The starting design is a 91-residue minibinder that lays its third and fourth helices against a HEAT repeat domain-containing protein from Psychrobacter sp. FDAARGOS_221. All structures and outcomes here come from computational prediction and may not reflect real binding.

Target: MSNDKLQQKRQMLEAQSEKILAIAEQEEQSSLKCIHLLRVAGGATSETYTAIERRIMQDEDTHGAYHLALMAQSTPDLPIDARQLIELVVAKGNDTQLLSLLKNLPVPPVEMIKQRILANDDPEIIAEMTAYLQSNPEGVGSQGMIGSGQNERIVPLSQGE

Starting binder: REELIRYLRRLLFVRGFKVDRDFLKERKEDFEELIRMLEKGESKDEIFEKIIKVTLKAYKEVDGDDPDDFDVVEKVIDLLREIHDFIFDDD

Here is the predicted structure of the unmutated complex.
């Protein structure tokens, strides 16, 4: 790829990122919209990811937190504190978000999710969780203790920087 | 170019409309407008602005915070990603 083409791609990324960044900074409850735009654009500047994460934490947007955490797990090197996002979903998410986190994270905080779902005492959700855990015992790894390592960054598989 | 636009229309049929939901029917006009903008040679900035509008419109029409409700939105987003990659990817 020529240097001119690389510079054009970088300029396009920056221009598209500016539009997403403006939405994240100016609109309340915009995090999920911004995450979908990230998926469409194929990425953004680090500043844009940081602004989206900040919006999520300001708004306590468990929906955006769930999706951005998954994106950070599958895309190393993002400047995203996936542990912080996962902790937000576990603390404040609804049962559907909790079940989805259990099923779709590679190393979910199983005991914390179980305690939230059991405390909410919805028999259908408890049954679905129980069936899932029985069918997927290997999904419960020894690394499921997120609550004990709050100063510890979640390390992606590639050890990205 | 007509061959690439025909590809996008076929992609819409295969990827986006297998579900044939009312949501996707309402988005048909938006995707057809994106294709028409490509045919007219509208600027990349104008096309991306339209992509933003379609993305935000699709999100507004999904009710609730349930992650499972996003299956339809994700199909729209995947299709928008294909269109974006086609327009902005220079190989």
């Amino acid at each position: 790829m020529s240097n001119d083409k690389l510079q054009q791609k970088r300029q396009m990324l920056e221009a598209q990122s500016e539009k997403i960044l403006a939405i994240a900074e100016q609109e309340e409850q915009s995090s999920l919209k911004c995450i979908h735009l990230l998926r469409v654009a194929g990425g953004a500047t680090s500043e844009t990811y940081t602004a989206i994460e900040r919006r999520i934490m300001q708004d306590e947007d468990t929906h955006g937190a769930y999706h951005l955490a998954l994106m950070a797990q599958s895309t190393p090197d993002l400047p995203i504190d996936a542990r912080q996002l996962i902790e937000l979903v576990v603390a404040k998410g609804n049962d559907t978000q909790l079940l989805s986190l259990l099923k779709n994270l590679p190393v979910p905080p199983v005991e914390m999710i179980k305690q939230r779902i059991l405390a909410n005492d919805d028999p259908e959700i408890i049954a679905e969780m129980t069936a899932y855990l029985q069918s997927n015992p290997e999904g419960v790894g020894s690394q499921g203790m997120i609550g004990s390592g709050q100063n510890e960054r979640i390390v992606p598989l590639s050890q990205g920087e | 170019r007509e061959e690439l636009i025909r590809y996008l229309r076929r992609l819409l049929f295969v990827r986006g409309f297998k579900v044939d939901r009312d949501f996707l029917k309402e988005r048909k006009e938006d995707f057809e407008e994106l294709i028409r903008m490509l045919e007219k040679g509208e600027s990349k900035d104008e096309i991306f602005e339209k992509i933003i509008k379609v993305t935000l419109k699709a999100y507004k029409e999904v009710d609730g915070d349930d992650p499972d409700d996003f299956d339809v939105v994700e199909k729209v987003i995947d299709l928008l990603r294909e269109i974006h990659d086609f327009i902005f990817d220079d190989d």

On binder helix 3, Phe48, Ile52, Thr55, Leu56 and Tyr59 cover a mostly helical target surface that includes Gln16, Lys19, Leu32, Lys33, His36 and Leu37. On helix 4, Ile77, Leu80, Arg81 and His84 gather around the target's Val40, and Phe88 rests on its Met12. Binder Glu49, Glu74 and Asp89 form salt bridges with target Lys19, Arg39 and Lys9, respectively. Each round changes binder residues in the best design so far and is judged against that design.

Round 1 makes three changes on helix 3: Lys44 to Tyr, Phe48 to Ile and Leu56 to Gln. Lys44 grazes target Met12, Phe48 lies against Gln16, Lys19 and Ala41, and Leu56 leans on Lys33. With these changes, the predicted association deteriorates, so they are dropped. No reliable pose emerges. Losing the broad Phe48 ring may matter, but any of the three could be responsible.

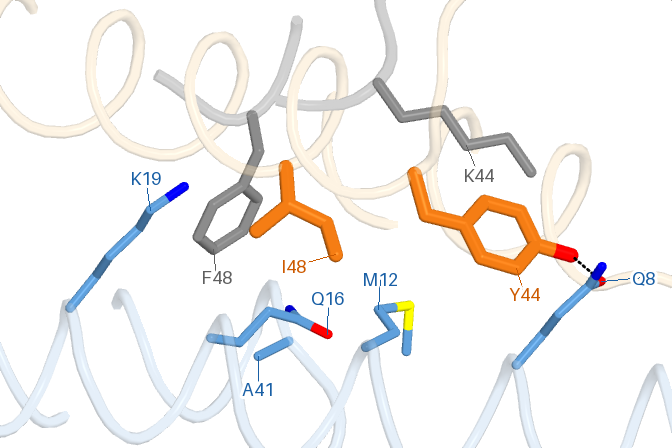
Phe48 to Ile and Lys44 to Tyr near target Met12, Gln16, Lys19 and Ala41, with old side chains gray, new ones orange and target residues blue. Here and below, any dashes link polar atoms that lie close in one sampled model; a bond that most other predictions lack is treated as absent in the text.

Round 2 changes Phe88 to Ile, replacing the ring that rests on target Met12. This disfavors modelled binding and is discarded. The model cannot place the variant with confidence. Isoleucine is also nonpolar, but it is shorter and branches near the backbone, so it may not reach the target as well.

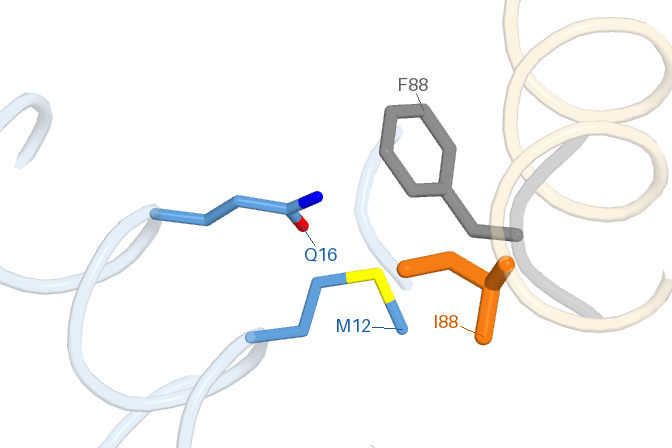
Phe88 to Ile, laid onto the earlier pose, beside target Met12 and Gln16.

Round 3 pairs Leu56 to Ser with Asp65 to Glu. Leu56 contacts target Lys33, while Asp65, in a loop, only brushes His63 and Gln97. The pair boosts predicted binding and is carried forward. Ser56 still touches Lys33 and now hydrogen-bonds to it, whereas Glu65 has no lasting contact. The pose shifts: binder Glu74 gains a hydrogen bond to target His36, while Thr55, Tyr59 and Arg81 each lose a contact. A small hydroxyl plausibly suits the lysine's charged tip, though serine is not tested alone.

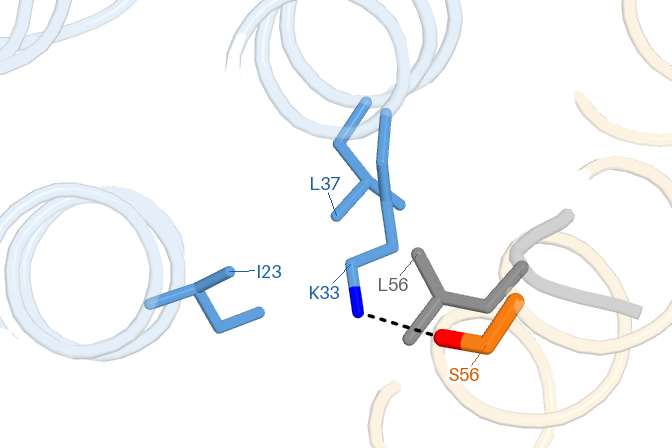
Leu56 to Ser among target Ile23, Lys33 and Leu37.

Round 4 combines Phe48 to Met, Leu80 to Lys and Phe88 to Asp. The phenylalanines cover target Gln16, Lys19 and Met12, and Leu80 lightly touches Val40. The set is predicted to be highly detrimental and is rejected. With no trustworthy pose, one can only infer that stripping two rings and putting charges beside nonpolar target side chains is costly.

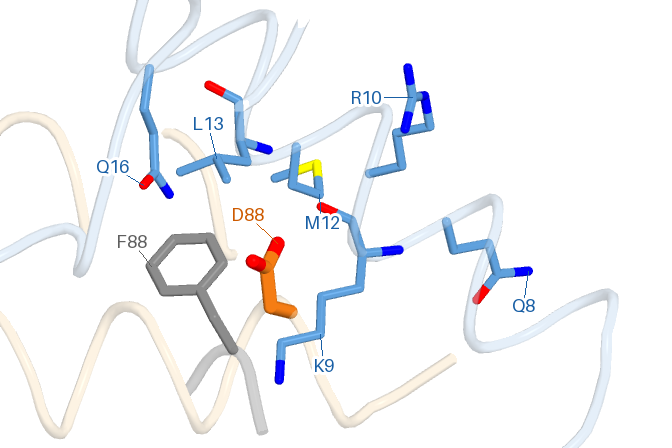
Phe88 to Asp, laid onto the earlier pose, near target Lys9, Met12, Leu13 and Gln16.

Round 5 tries Glu49 to Arg, Glu74 to Asn and Asp89 to Trp. Glu49 pairs with target Lys19, Glu74 bonds to His36 and Arg39, and Asp89 now just skims Lys9. Together they lower the computed affinity, and none is kept. The binder's placement becomes uncertain. Three acids vanish opposite positive target residues, and Arg49 may repel Lys19 as well.

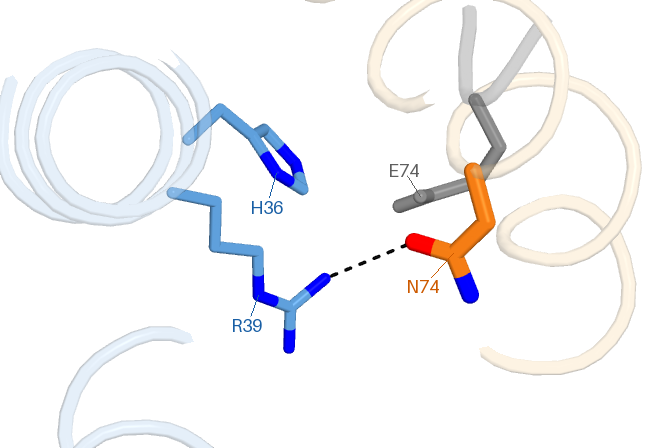
Glu74 to Asn beside target His36 and Arg39.

Round 6 changes Tyr59 to Phe and Glu74 to Asp. Tyr59 sits on target Leu32, and Glu74 holds His36 and Arg39. The modelled association improves, making this the best design so far. Phe59 contacts Leu32, Lys33 and His36, while Asp74 keeps the Arg39 salt bridge but gives up the His36 bond. Binder Thr55 regains target His36, and Arg81 again hydrogen-bonds to the backbone of target Arg39. The ring may settle better without its hydroxyl, although the shorter acid could contribute too.

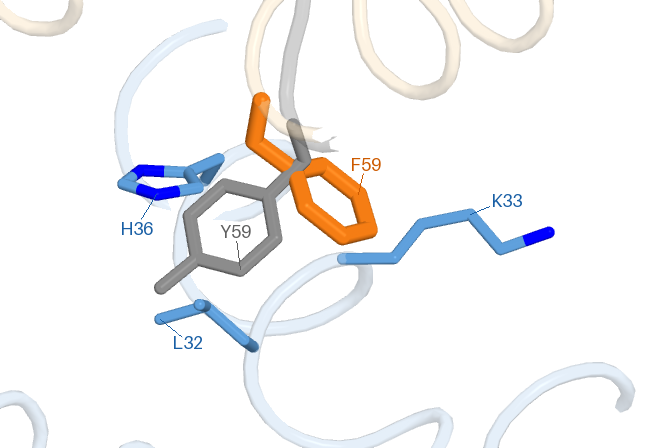
Tyr59 to Phe, with the old binder laid onto the new pose, against target Leu32, Lys33 and His36.

Round 7 changes Asp78 to Glu on helix 4, where the aspartate forms a second salt bridge with target Arg39. The influence on predicted binding is about neutral, so Asp78 stays. Glu78 makes no steady contact, suggesting that the extra bridge is dispensable while binder Asp74 serves the same arginine.

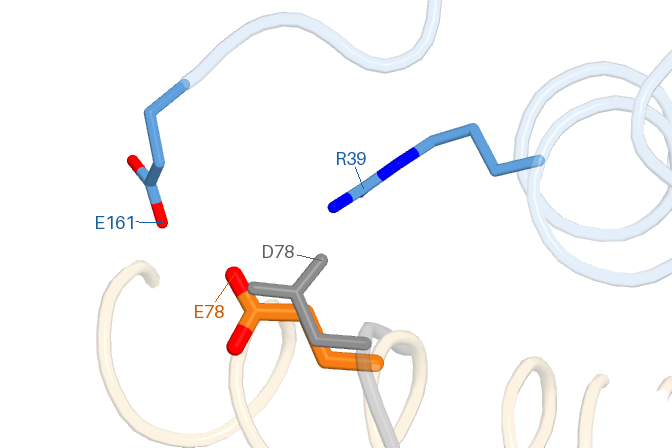
Asp78 to Glu near target Arg39 and Glu161.

Round 8 brings Asp74 to Glu, Arg81 to Tyr and Asp85 to Glu. Asp74 pairs with target Arg39, Arg81 bonds to that residue's backbone and lies over Val40 and Gly42, and Asp85 grazes Val40. These changes severely impair computed binding and are abandoned. No dependable pose results. Since Glu74 was accommodated earlier, suspicion falls mainly on losing the arginine's reach and hydrogen bonding.

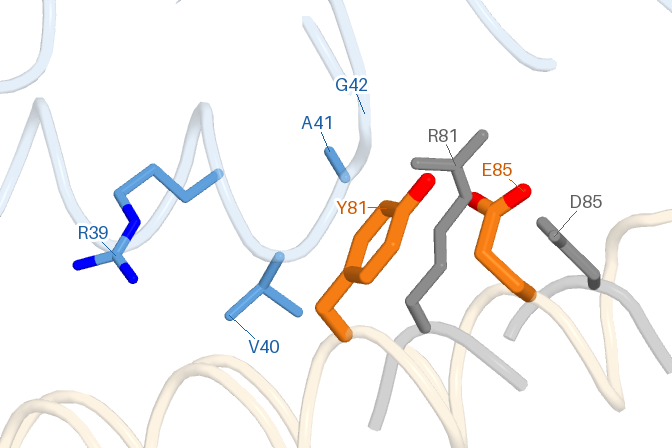
Arg81 to Tyr and Asp85 to Glu beside target Arg39, Val40, Ala41 and Gly42.

Round 9 tests Asp85 to Gln, altering a residue at the fringe of target Val40. This is predicted to be roughly neutral and is not adopted. Gln85 finds no stable partner. Binder Phe48 picks up target Ile20, while Thr55 loses His36 and Arg81 loses its backbone bond. The charge at position 85 seems to matter little.

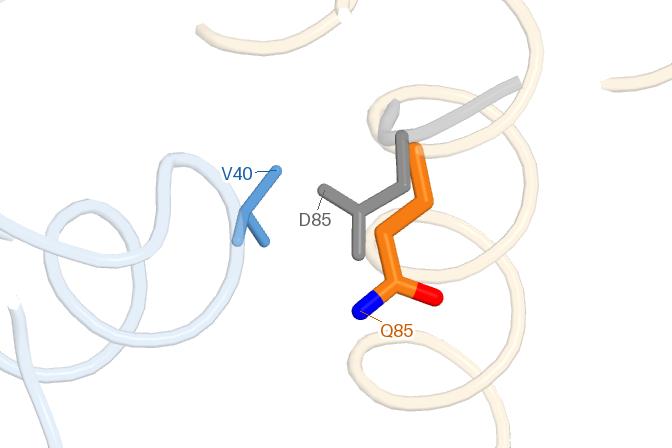
Asp85 to Gln near target Val40.

Round 10 makes Phe48 to Asn, Phe59 to Asn and His84 to Phe. Phe48 covers target Gln16 and Lys19, and Phe59 spans Leu32, Lys33 and His36. His84 nestles against Gln16, Val40 and Ala41, hydrogen-bonding to Gln16 and the Val40 backbone. Expected affinity drops sharply, and the set is discarded. The model offers no convincing complex, perhaps because two broad packing surfaces and the histidine's hydrogen bonds disappear together.

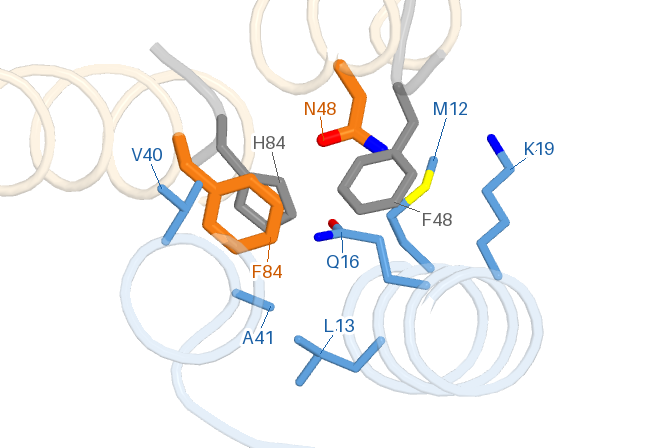
His84 to Phe and Phe48 to Asn near target Gln16, Lys19, Val40 and Ala41.

Round 11 changes Phe88 to Met, at the helix 4 position facing target Met12. The predicted association strengthens, and the change is kept. Met88 reaches target Lys9 and Leu13 as well as Met12, although binder Asp78 loses its salt bridge. A long, flexible, nonpolar chain probably follows this surface better than a rigid ring or the stubby isoleucine.

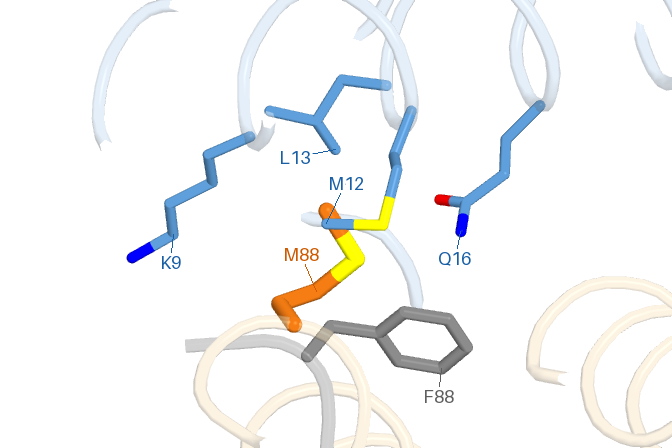
Phe88 to Met among target Lys9, Met12, Leu13 and Gln16.

Round 12 couples Phe48 to Thr with Phe59 to Trp. The first ring lies on target Gln16 and Lys19, the second on Leu32, Lys33 and His36. The pair strongly disfavors modelled binding and is dropped. The pose is unresolved. Threonine may leave a gap, tryptophan may crowd its site, or both.

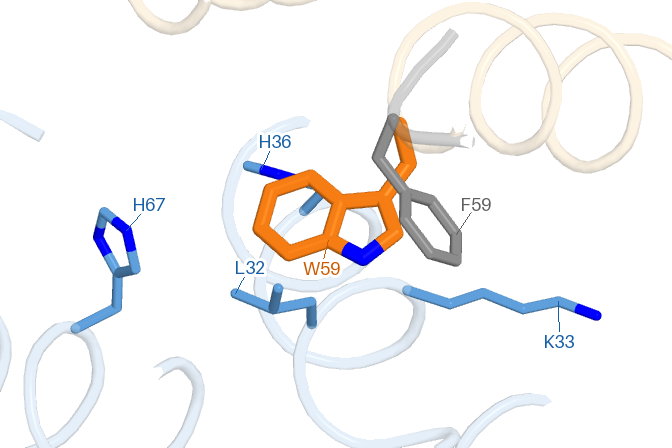
Phe59 to Trp, laid onto the earlier pose, near target Leu32, Lys33, His36 and His67.

Round 13 introduces Asp63 to Glu and Ile77 to Gln. Asp63 is a loop residue without a steady partner, and Ile77 touches target His36, Arg39 and Val40. Predicted binding is essentially unaltered, so neither is retained. Glu63 stays free, and Gln77 keeps His36 and Arg39 but not Val40. Binder Pro67 and Phe70 gain contacts with target His63 and Leu32, while Asp74 loses its salt bridge. Position 77 apparently tolerates a polar side chain.

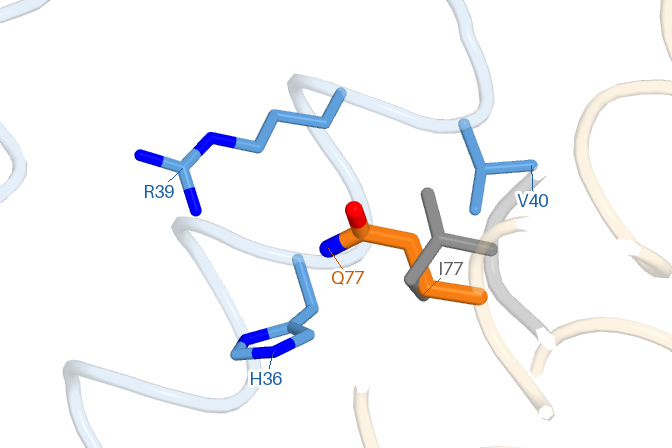
Ile77 to Gln beside target His36, Arg39 and Val40.

Round 14 applies Phe48 to Leu, Ile52 to Met and Asp89 to Lys. Phe48 rests on target Gln16 and Lys19, Ile52 on Lys19 and Leu37, and Asp89 pairs with Lys9. The combination is predicted to be very damaging and is rejected. No credible pose is found. Likely contributors are disturbed packing around Lys19 and a positive charge facing Lys9.

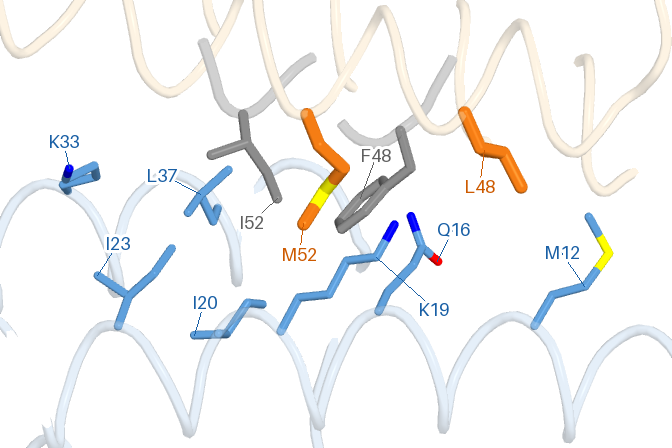
Ile52 to Met and Phe48 to Leu near target Gln16, Lys19, Ile20, Ile23 and Leu37.

Round 15 joins Thr55 to Leu, Ile77 to Thr and Asp78 to Glu. Thr55 contacts target His36 and Leu37, Ile77 contacts His36, Arg39 and Val40, and Asp78 has no steady partner. The computed affinity rises, and all three are kept. Leu55 retains threonine's partners, presumably with more nonpolar surface. Thr77 lets go of Val40 but hydrogen-bonds to His36, and binder Phe70 gains target Leu32. Glu78 remains unengaged and was neutral alone, so the gain probably comes from position 55, position 77 or both.

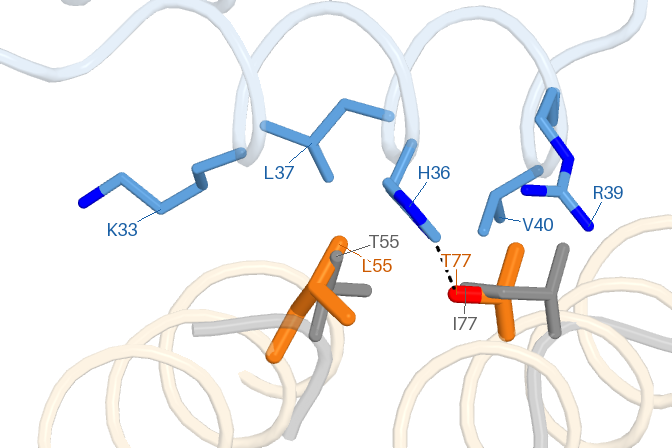
Ile77 to Thr and Thr55 to Leu around target His36, Leu37, Arg39 and Val40.

This design is the overall best, with a confidently modelled interface and far better predicted binding than the start. It carries Leu55, Ser56, Phe59, Glu65, Asp74, Thr77, Glu78 and Met88.

Final binder: REELIRYLRRLLFVRGFKVDRDFLKERKEDFEELIRMLEKGESKDEIFEKIIKVLSKAFKEVDGEDPDDFDVVDKVTELLREIHDFIMDDD

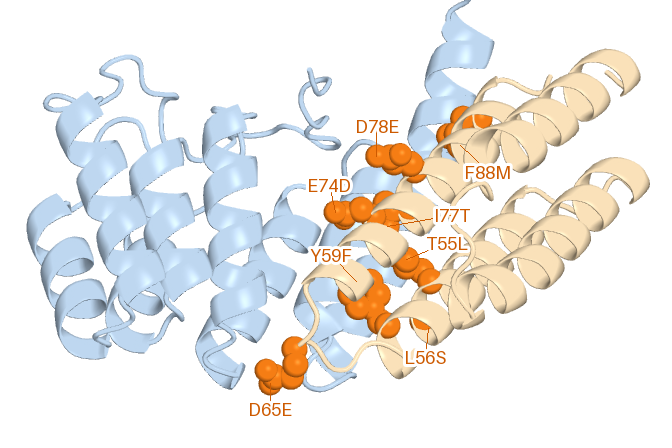
The final complex, with the target pale blue, the binder pale orange and side chains that differ from the start as orange spheres.

For this target, the predictions favor nonpolar packing interspersed with well-placed polar groups. On binder helix 3, that means Phe48 and Ile52 around target Lys19, Leu55 against His36 and Leu37, and Phe59 across Leu32, Lys33 and His36. On helix 4, flexible Met88 suits the target's Met12 patch, the only gain traced to a single change. Small hydroxyl residues at binder positions 56 and 77 can bond to target Lys33 and His36, while binder Arg81 and His84 engage the target backbone at Arg39 and Val40. Acids at binder positions 45, 49, 74 and 89 complement target Lys19, Arg39 and Lys9, whereas positions 78 and 85 appear more forgiving.

The predictions argue against isoleucine at position 88. They also discourage replacing Phe48, Arg81 or His84, putting asparagine or tryptophan at 59, or placing positive charges opposite the target's lysines, although those warnings rest on changes made in groups.